Client: The site on my target, a GFA family protein from Roseobacteraceae, mixes positively charged side chains with an exposed aromatic ring and proline-bearing loops. How does a helical minibinder satisfy charged and greasy surfaces at once?

The target: MATSSQTCRHRFRLLRLWESPRESAFTPLGIRYQITGSPFLAVHCHCESCRRVTGSPMTSYFGVGRAQMKWKGSRSFYKSSPGVTRGSCGQCGTPLHYMSTRWPGEMHLLAATLDDLTLYKPTAHVHWAERVPWLIWNDGLPKHDGRAP

The starting binder: QQQFPDADALAAELEALIERYRNNRYFRPDLEQYREAVEVFRQLLAEAETEDELAEARELYETTREVIAYYDRFEALGGGEDADEAAREFLRLQ

Co-folded model of the target and the binder:
């Protein structure tokens, strides 16, 4: 007998953007996602490409199988390099995930898009050698200059 | 418009490249790992219920084909008599 009380769901919510003083307060919003089960990976990524696509000095990712995802709304996809596709909200451009043909069943999502941020439990820093010099990371987690072993 | 990519054709293309490079110790293992991408594509396509999910499947298909195309063009780029050295240099440049 399966128990549903142990399944953790994560949702992404976009901020509603409406500015007309004559319009309803409700505006249909962009993309949402739900995740069934637990992530297999949770890391802080310092690589330059992730910094550039997010505009952030570090990017926190968690990894799930693509089959764990359920999407509502429309994504835009961008091929950032051979074998790599990044997804964003099709309406507002908010970056959502990274995918690679080297791990084709995996999706790596930006943890900052979770509704419940306490569910993200990072275990390491990766691509540490590429980190920005002006932020200090003193969280006691292992730091790998490349990908985690 | 509603023409879906053909997973069987992609698989055949990949297997032909794996056979072509069966003795290349750099290309063969790299190509073999893309078998999983083809199988994930089959599953995504079979399970897609929305246009967004179909777009995800299509992206995996197209991205996988693009990676494979580098290997398919290796002969045209002058892969020489020392296939192992030429293959290593080709991968380094990609």
């Amino acid at each position: 007998m399966a128990t549903s009380s142990q399944t953790c769901r994560h949702r992404f919510r976009l901020l509603r953007l409406w500015e007309s003083p004559r319009e309803s307060a409700f505006t249909p919003l962009g993309i949402r996602y739900q995740i069934t089960g637990s992530p297999f990976l949770a890391v802080h990524c310092h690589c330059e490409s992730c910094r550039r696509v997010t505009g952030s000095p570090m990017t926190s990712y968690f990894g799930v199988g693509r089959a764990q995802m359920k999407w509502k709304g429309s994504r835009s996809f961008y091929k950032s390099s051979p074998g790599v596709t990044r997804g964003s909200c099709g309406q507002c451009g908010t970056p959502l995930h990274y995918m690679s043909t080297r791990w084709p069943g995996e999706m790596h999502l930006l943890a900052a898009t979770l509704d419940d941020l306490t569910l993200y439990k990072p275990t390491a820093h990766v691509h540490w050698a590429e980190r920005v010099p002006w932020l200090i990371w003193n969280d006691g987690l292992p730091k790998h200059d490349g990908r985690a072993p | 418009q509603q023409q879906f990519p053909d997973a069987d054709a992609l698989a055949a293309e990949l297997e032909a490249l794996i056979e072509r490079y069966r003795n290349n110790r750099y290309f063969r293992p790299d190509l073999e790992q893309y078998r999983e991408a083809v199988e994930v594509f089959r599953q995504l396509l079979a399970e897609a219920e929305t246009e967004d999910e179909l777009a995800e499947a299509r992206e995996l298909y197209e991205t996988t084909r693009e990676v494979i195309a580098y290997y398919d063009r290796f002969e045209a780029l002058g892969g020489g008599e020392d296939a192992d050295e030429a293959a290593r240099e080709f991968l380094r440049l990609q």

Consultant: We can judge each variant against the running best, carrying its mutations forward only if it improves on that design. All the structures and effects on binding here are computational predictions, not measurements.

Client: Does V40A/V67A hurt binding?

Consultant: Yes, it is predicted to hurt. In the binder's second helix, Val40 rests against target Pro104 and Gly105, while alanine reaches only Pro104. Ala67, in the third helix, still meets target Pro82. Thinner nonpolar contact at position 40 may be the cost, though neither mutation is tested alone.

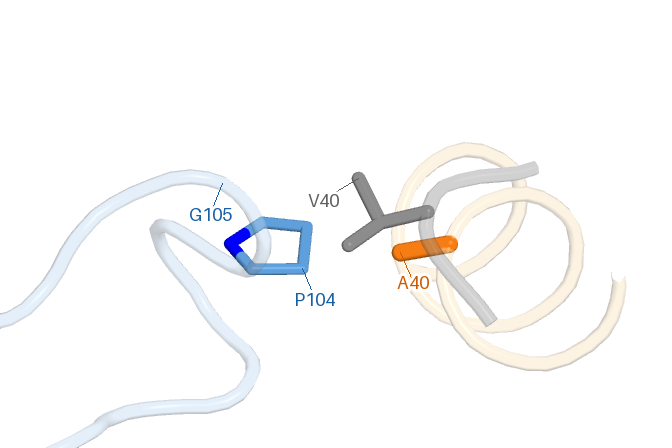
V40A beside Pro104 and Gly105, with the old side chain gray, the new one orange and target residues blue. Here and below, any dashes link polar atoms that lie close in one sampled model; only those that persist from model to model count as bonds in the text.

Client: Is Y34P/E36F/L44H/E49L expected to increase affinity?

Consultant: No, a large decrease is expected, with no reliable placement of the binder. The original residues touch target Thr101, Pro104, Arg66 and Lys70, respectively. Proline may disrupt the second helix, and leucine cannot keep loop residue Glu49's salt bridge to Lys70.

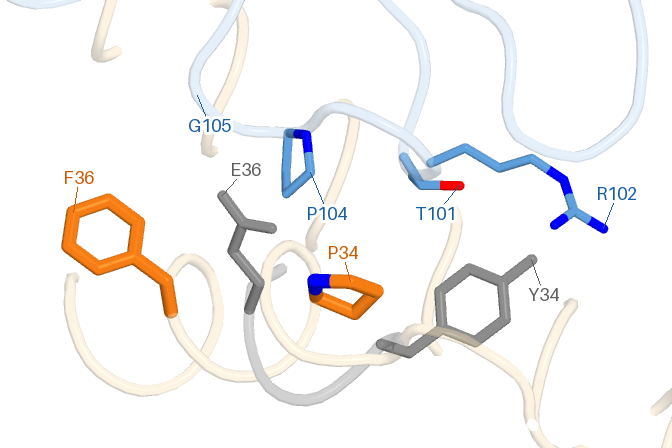
E36F and Y34P laid onto the earlier pose, near target Thr101, Arg102 and Pro104.

Client: Is E56Q/E59N deleterious to binding?

Consultant: Yes, severely so in the prediction, and the binding mode becomes uncertain. In the third helix, Glu56 forms salt bridges with target Arg66 and Arg75, and Glu59 lies against target Phe77. Amides remain polar but carry no charge, which suggests that polarity alone is insufficient here.

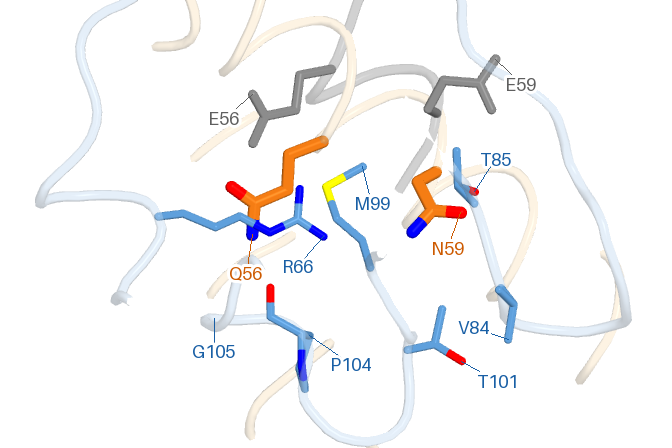
E56Q/E59N laid onto the earlier pose, near target Arg66, Thr85 and Met99.

Client: Does E36D/E59K weaken binding?

Consultant: Yes, the predicted loss is large, and no dependable pose emerges. Aspartate shortens the side chain that meets target Pro104. Lysine at binder position 59 brings positive charge to an already basic face, where repulsion is plausible.

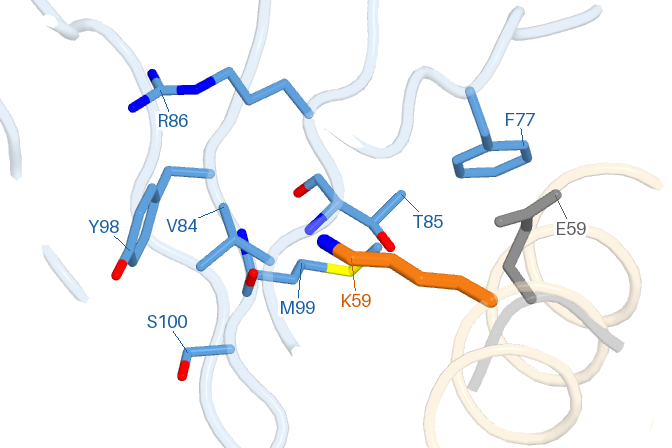
E59K laid onto the earlier pose, near target Phe77, Thr85 and Arg86.

Client: Should D30L/E56P/E59I/E66M raise affinity?

Consultant: No, a steep fall is expected, with the docking unresolved. The binder gives up Asp30's salt bridge to target Arg102, Glu56's arginine pairing, and the glutamates against target Phe77 and Lys79. Lost charge and a proline inside the third helix could both contribute.

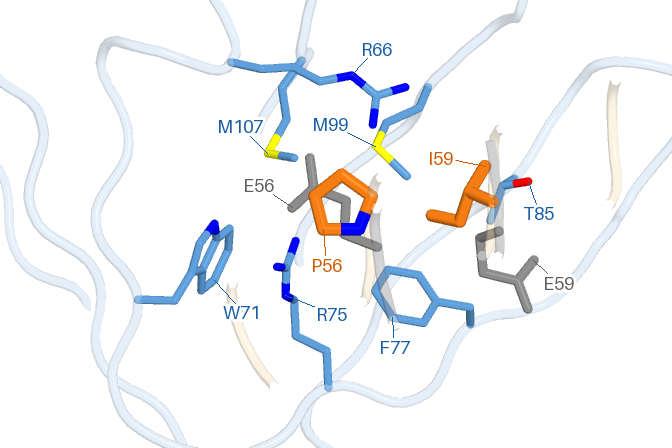
E56P and E59I laid onto the earlier pose, near target Arg66, Arg75 and Phe77.

Client: Is E36Q/E66D detrimental?

Consultant: No, it is predicted to be highly advantageous, and it becomes the running best. Gln36 keeps the contact with target Pro104, while the shorter Asp66 lets go of target Lys79. Binder Tyr34 leaves Thr101, but Gln33 gains Arg102, Val67 gains Gly83, and Phe90 in the fourth helix gains Pro82. A neutral amide may suit the proline loop, or the binder may settle differently; the credit belongs to the pair.

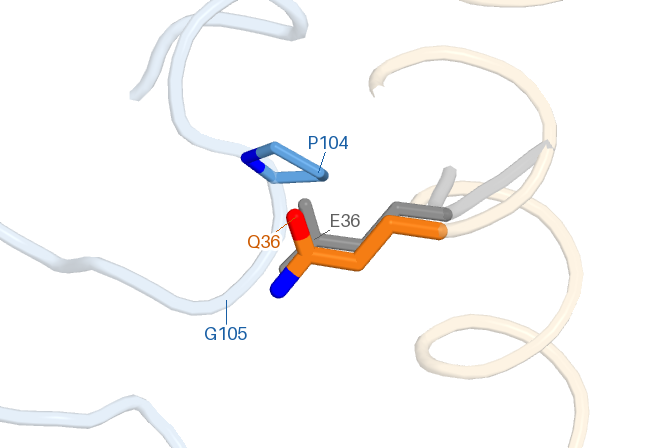
E36Q beside target Pro104 and Gly105.

Client: From that design, does D30A/L93Y hurt binding?

Consultant: Yes, badly, according to the prediction. Ala30, in the second helix, cannot pair with target Arg102. In the fourth helix, Leu93's backbone hydrogen bond to target Ser81 gives way to a tyrosine that only grazes Pro82. Binder Thr63 also loses its hydrogen bond to Thr85, and new contacts elsewhere apparently fail to compensate.

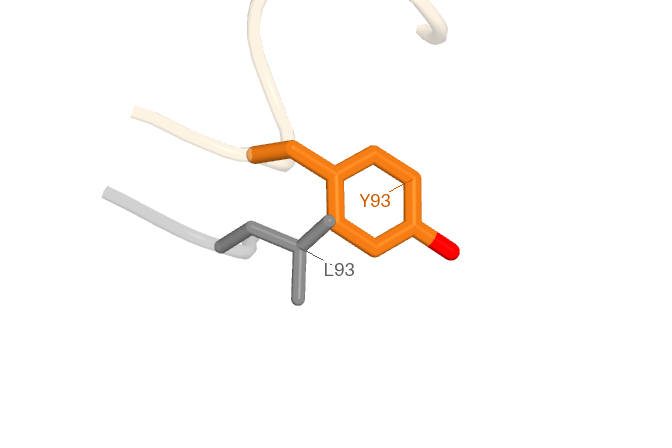
L93Y with the old binder laid onto the new pose, and no target residue close enough to draw.

Client: Is E56M/E59R expected to improve affinity?

Consultant: No, a sharp drop is expected, without a trustworthy pose. In the running best, Glu59 pairs with target Lys79 as well as touching Phe77. Arginine would set like charges together, and methionine cannot replace Glu56's salt bridges.

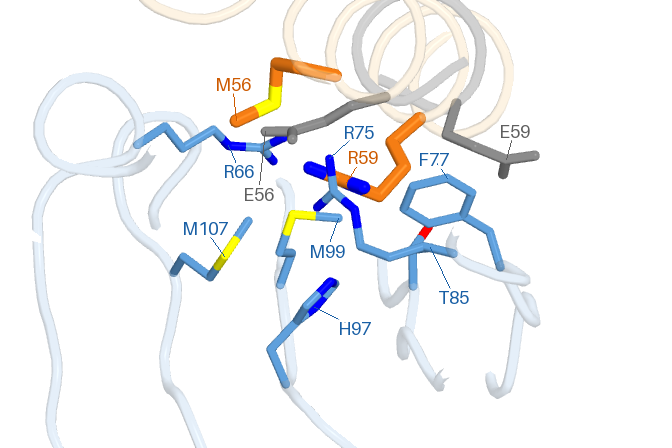
E56M/E59R laid onto the earlier pose, near target Arg66, Arg75 and Phe77.

Client: Is Q33K/Q36R/E56F/L60I deleterious?

Consultant: Yes, strongly in the model, which cannot place the binder with confidence. Lys33 puts positive charge where glutamine meets target Arg102, Arg36 adds more by Pro104, and Phe56 removes the acid serving Arg66 and Arg75. Leu60 only brushes Arg66 and Thr101, so the charge changes seem likelier causes.

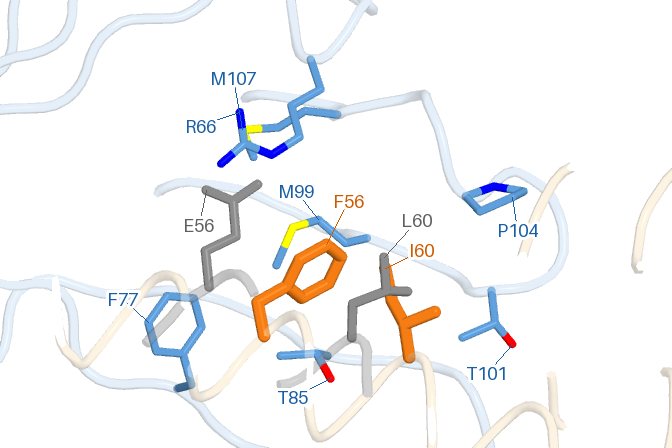
E56F and L60I near target Arg66, Phe77 and Met99.

Client: Does Q36F/Y70K harm binding?

Consultant: Yes, great harm is predicted, and the pose is in doubt. Binder Gln36 and Tyr70 lie against target Pro104 and Pro82, respectively. Aromatic rings often stack well on proline, so losing Tyr70 from the third helix may matter, although Phe36 could also be too bulky.

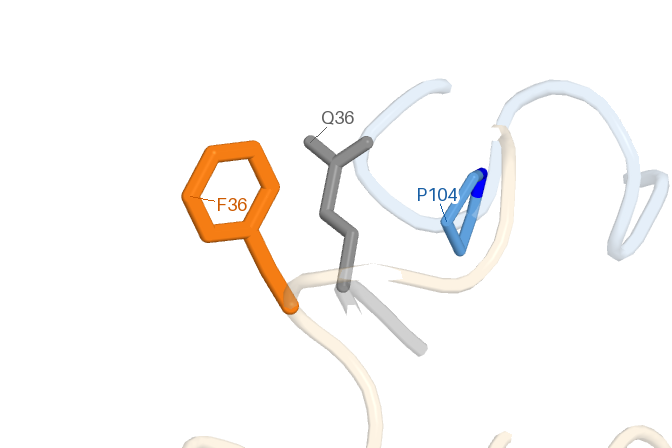
Q36F laid onto the earlier pose, beside target Pro104.

Client: Would E59S/Q94A increase affinity?

Consultant: No, a large decrease is expected. Ser59 keeps target Phe77 and hydrogen-bonds to Thr85, but forfeits the Lys79 salt bridge. The binder's terminal Gln94 hydrogen-bonds to target Ser100, Tyr98 and the Pro82 backbone, whereas alanine only skims that region. Either polar loss could be responsible.

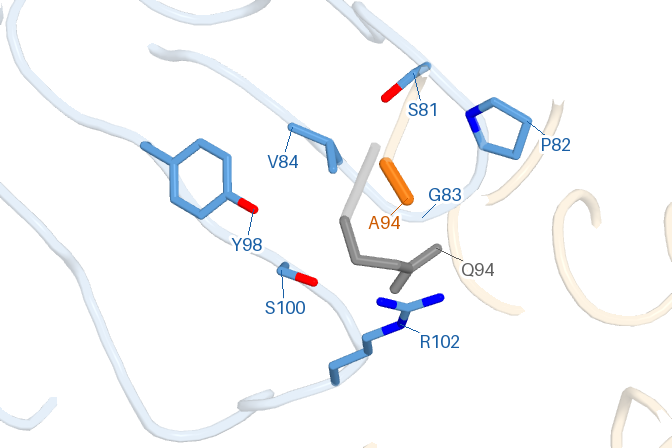
Q94A near target Pro82, Tyr98 and Ser100.

Client: Is A37V/V40A/E56D/E89R damaging?

Consultant: Yes, it is predicted to be very damaging, leaving no credible pose. Binder Ala37 and Val40 both meet target Pro104, so swapping their sizes may spoil the fit. Asp56 keeps its charge with less reach, and Glu89 has no stable target contact to lose.

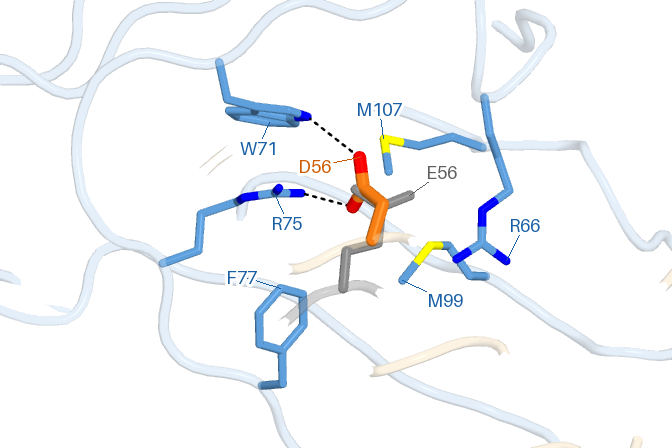
E56D near target Arg66, Arg75 and Phe77.

Client: Does F90K/Q94E hurt binding?

Consultant: Yes, the model gives a clear loss. Lys90 abandons the ring's contact with target Pro82, and Glu94 retains none of glutamine's hydrogen bonds. Binder Val67 also leaves Pro82. Despite gains elsewhere, these charges seem to loosen the binder's hold on that loop.

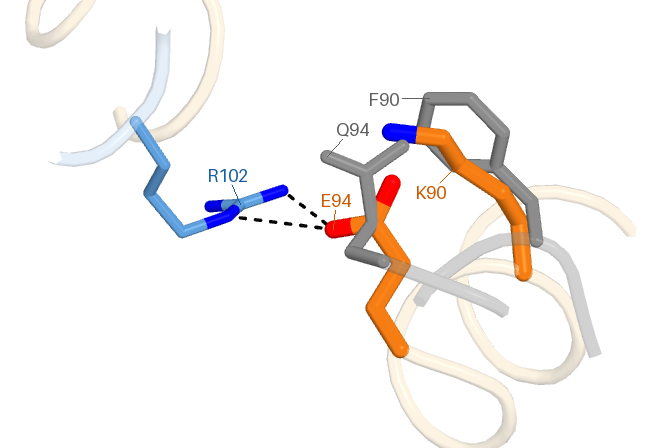
Q94E and F90K near target Arg102, with the old binder laid onto the new pose.

Client: Is E56D/V67T expected to strengthen binding?

Consultant: No, a decrease is expected. Asp56 keeps the salt bridge to target Arg75 but has only a backbone hydrogen bond with Arg66, suggesting it is too short to pair with both. Thr67 hydrogen-bonds to the Gly83 backbone while giving up Pro82 and Thr101, and binder Ala55 loses Phe77.

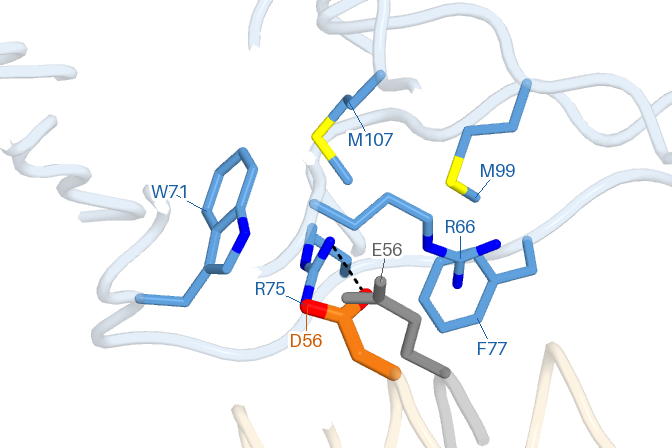
E56D among target Arg66, Arg75 and Met99.

Client: Is D52V/Y70F deleterious?

Consultant: Yes, heavily so by prediction, and the binder finds no convincing position. Asp52, early in the third helix, touches target Ser74 and engages Arg75 through both a salt bridge and a hydrogen bond to its backbone. Valine's side chain can form neither. Phe70 retains a ring for Pro82, making Val52 the likelier culprit.

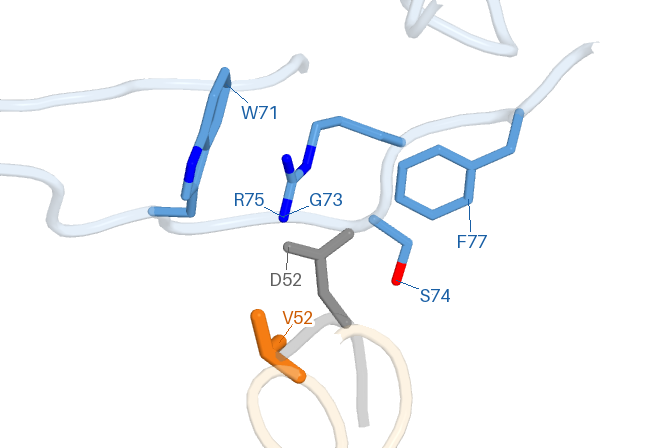
D52V near target Ser74, Arg75 and Phe77.

Client: Does A37Y/E56I/E59N/Q94H impair binding?

Consultant: Yes, the computed penalty is large, and the arrangement is unclear. Tyr37 may crowd target Pro104, neutral residues replace the acids serving Arg66, Arg75 and Lys79, and histidine may not reproduce Gln94's hydrogen bonds. Their shares cannot be separated.

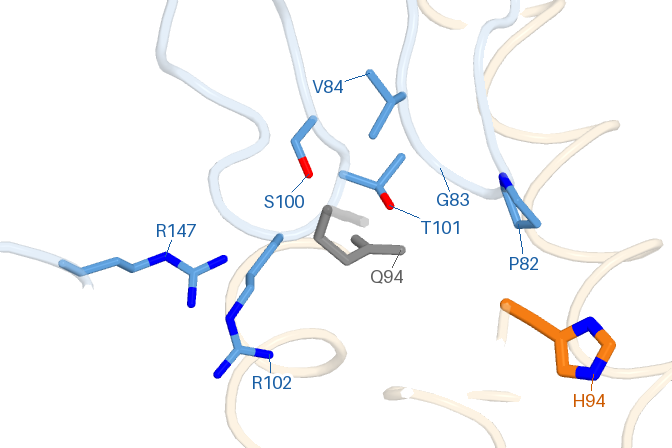
Q94H laid onto the earlier pose, near target Pro82, Ser100 and Arg102.

Client: Is A11V/T63A/V67A/A87F expected to increase affinity?

Consultant: Yes, an increase is expected, making this the running best. Ala63 keeps target Gly83 but drops Thr101 and the Thr85 hydrogen bond, while Ala67 only lightly meets Pro82, Gly83 and Thr101. Binder Gln33 gains Thr101, including a hydrogen bond to its backbone, and Glu56 gains Met99. Smaller side chains may let neighbors settle closer, but V67A also appears in a losing variant. Val11 and Phe87, in the first and fourth helices, make no steady target contact, so contacts cannot explain any part they play.

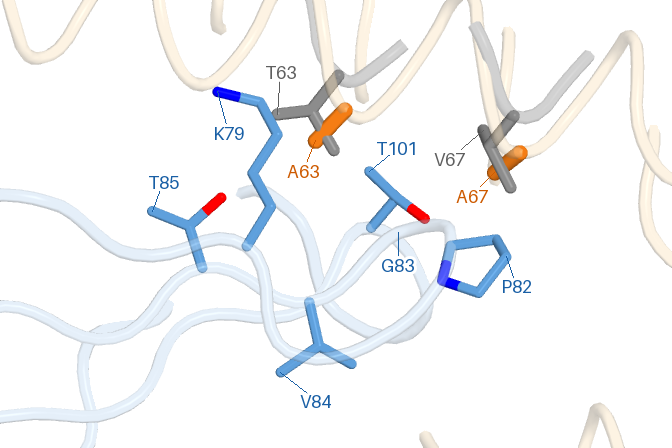
T63A and V67A near target Pro82, Gly83, Thr85 and Thr101.

Client: On that background, is L44F/E59F/A67L/R92I deleterious?

Consultant: Yes, a major loss is predicted, with no well-defined complex. Phe59 cannot pair with target Lys79, and Ile92 removes the fourth helix's salt bridges to target Glu48 and Glu130. Larger residues at binder positions 44 and 67 might also crowd Arg66 and the Pro82 loop.

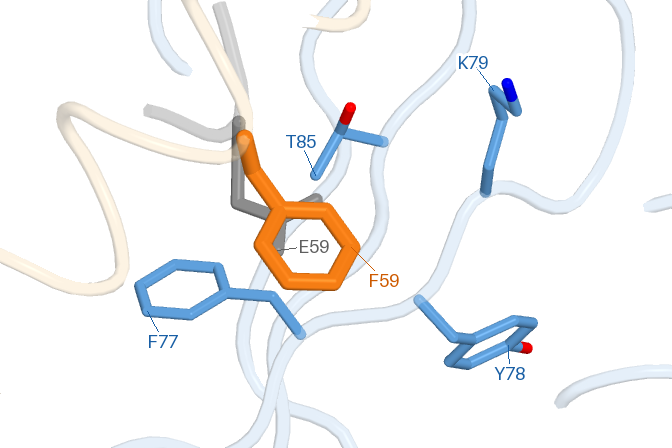
E59F near target Phe77, Lys79 and Thr85.

Client: Which design is best overall?

Consultant: The one carrying A11V/E36Q/T63A/E66D/V67A/A87F. It is predicted to bind far better than the start, with a confidently modelled interface.

Its sequence: QQQFPDADALVAELEALIERYRNNRYFRPDLEQYRQAVEVFRQLLAEAETEDELAEARELYEATRDAIAYYDRFEALGGGEDADEAFREFLRLQ

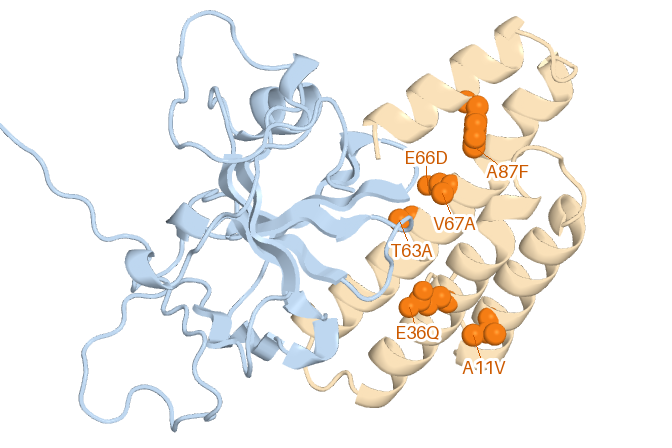
The final complex, with the target pale blue, the binder pale orange and side chains that differ from the start as orange spheres.

Client: So what does this target want from a binder?

Consultant: The predictions favor acids facing its basic residues: Asp52 for Arg75, Glu56 for Arg66 and Arg75, Glu59 and Glu62 for Lys79, and Asp30 for Arg102. Every variant replacing Glu56 or Glu59 fares worse, though always with other mutations present. Binder Arg92 supplies the opposite charge for target Glu48 and Glu130.

Around target Pro104, they favor neutral Gln36, small Ala37 and nonpolar Val40, with Gln33 hydrogen-bonding to nearby Thr101 and Arg102. Around target Pro82, they favor the rings of Tyr70 and Phe90 and hydrogen bonds from Leu93's backbone and Gln94, with alanine accommodated at 63 and 67. They argue against neutralizing or reversing those interface acids, shortening Glu56, putting proline within the helices, and adding bulk or charge against the proline loops.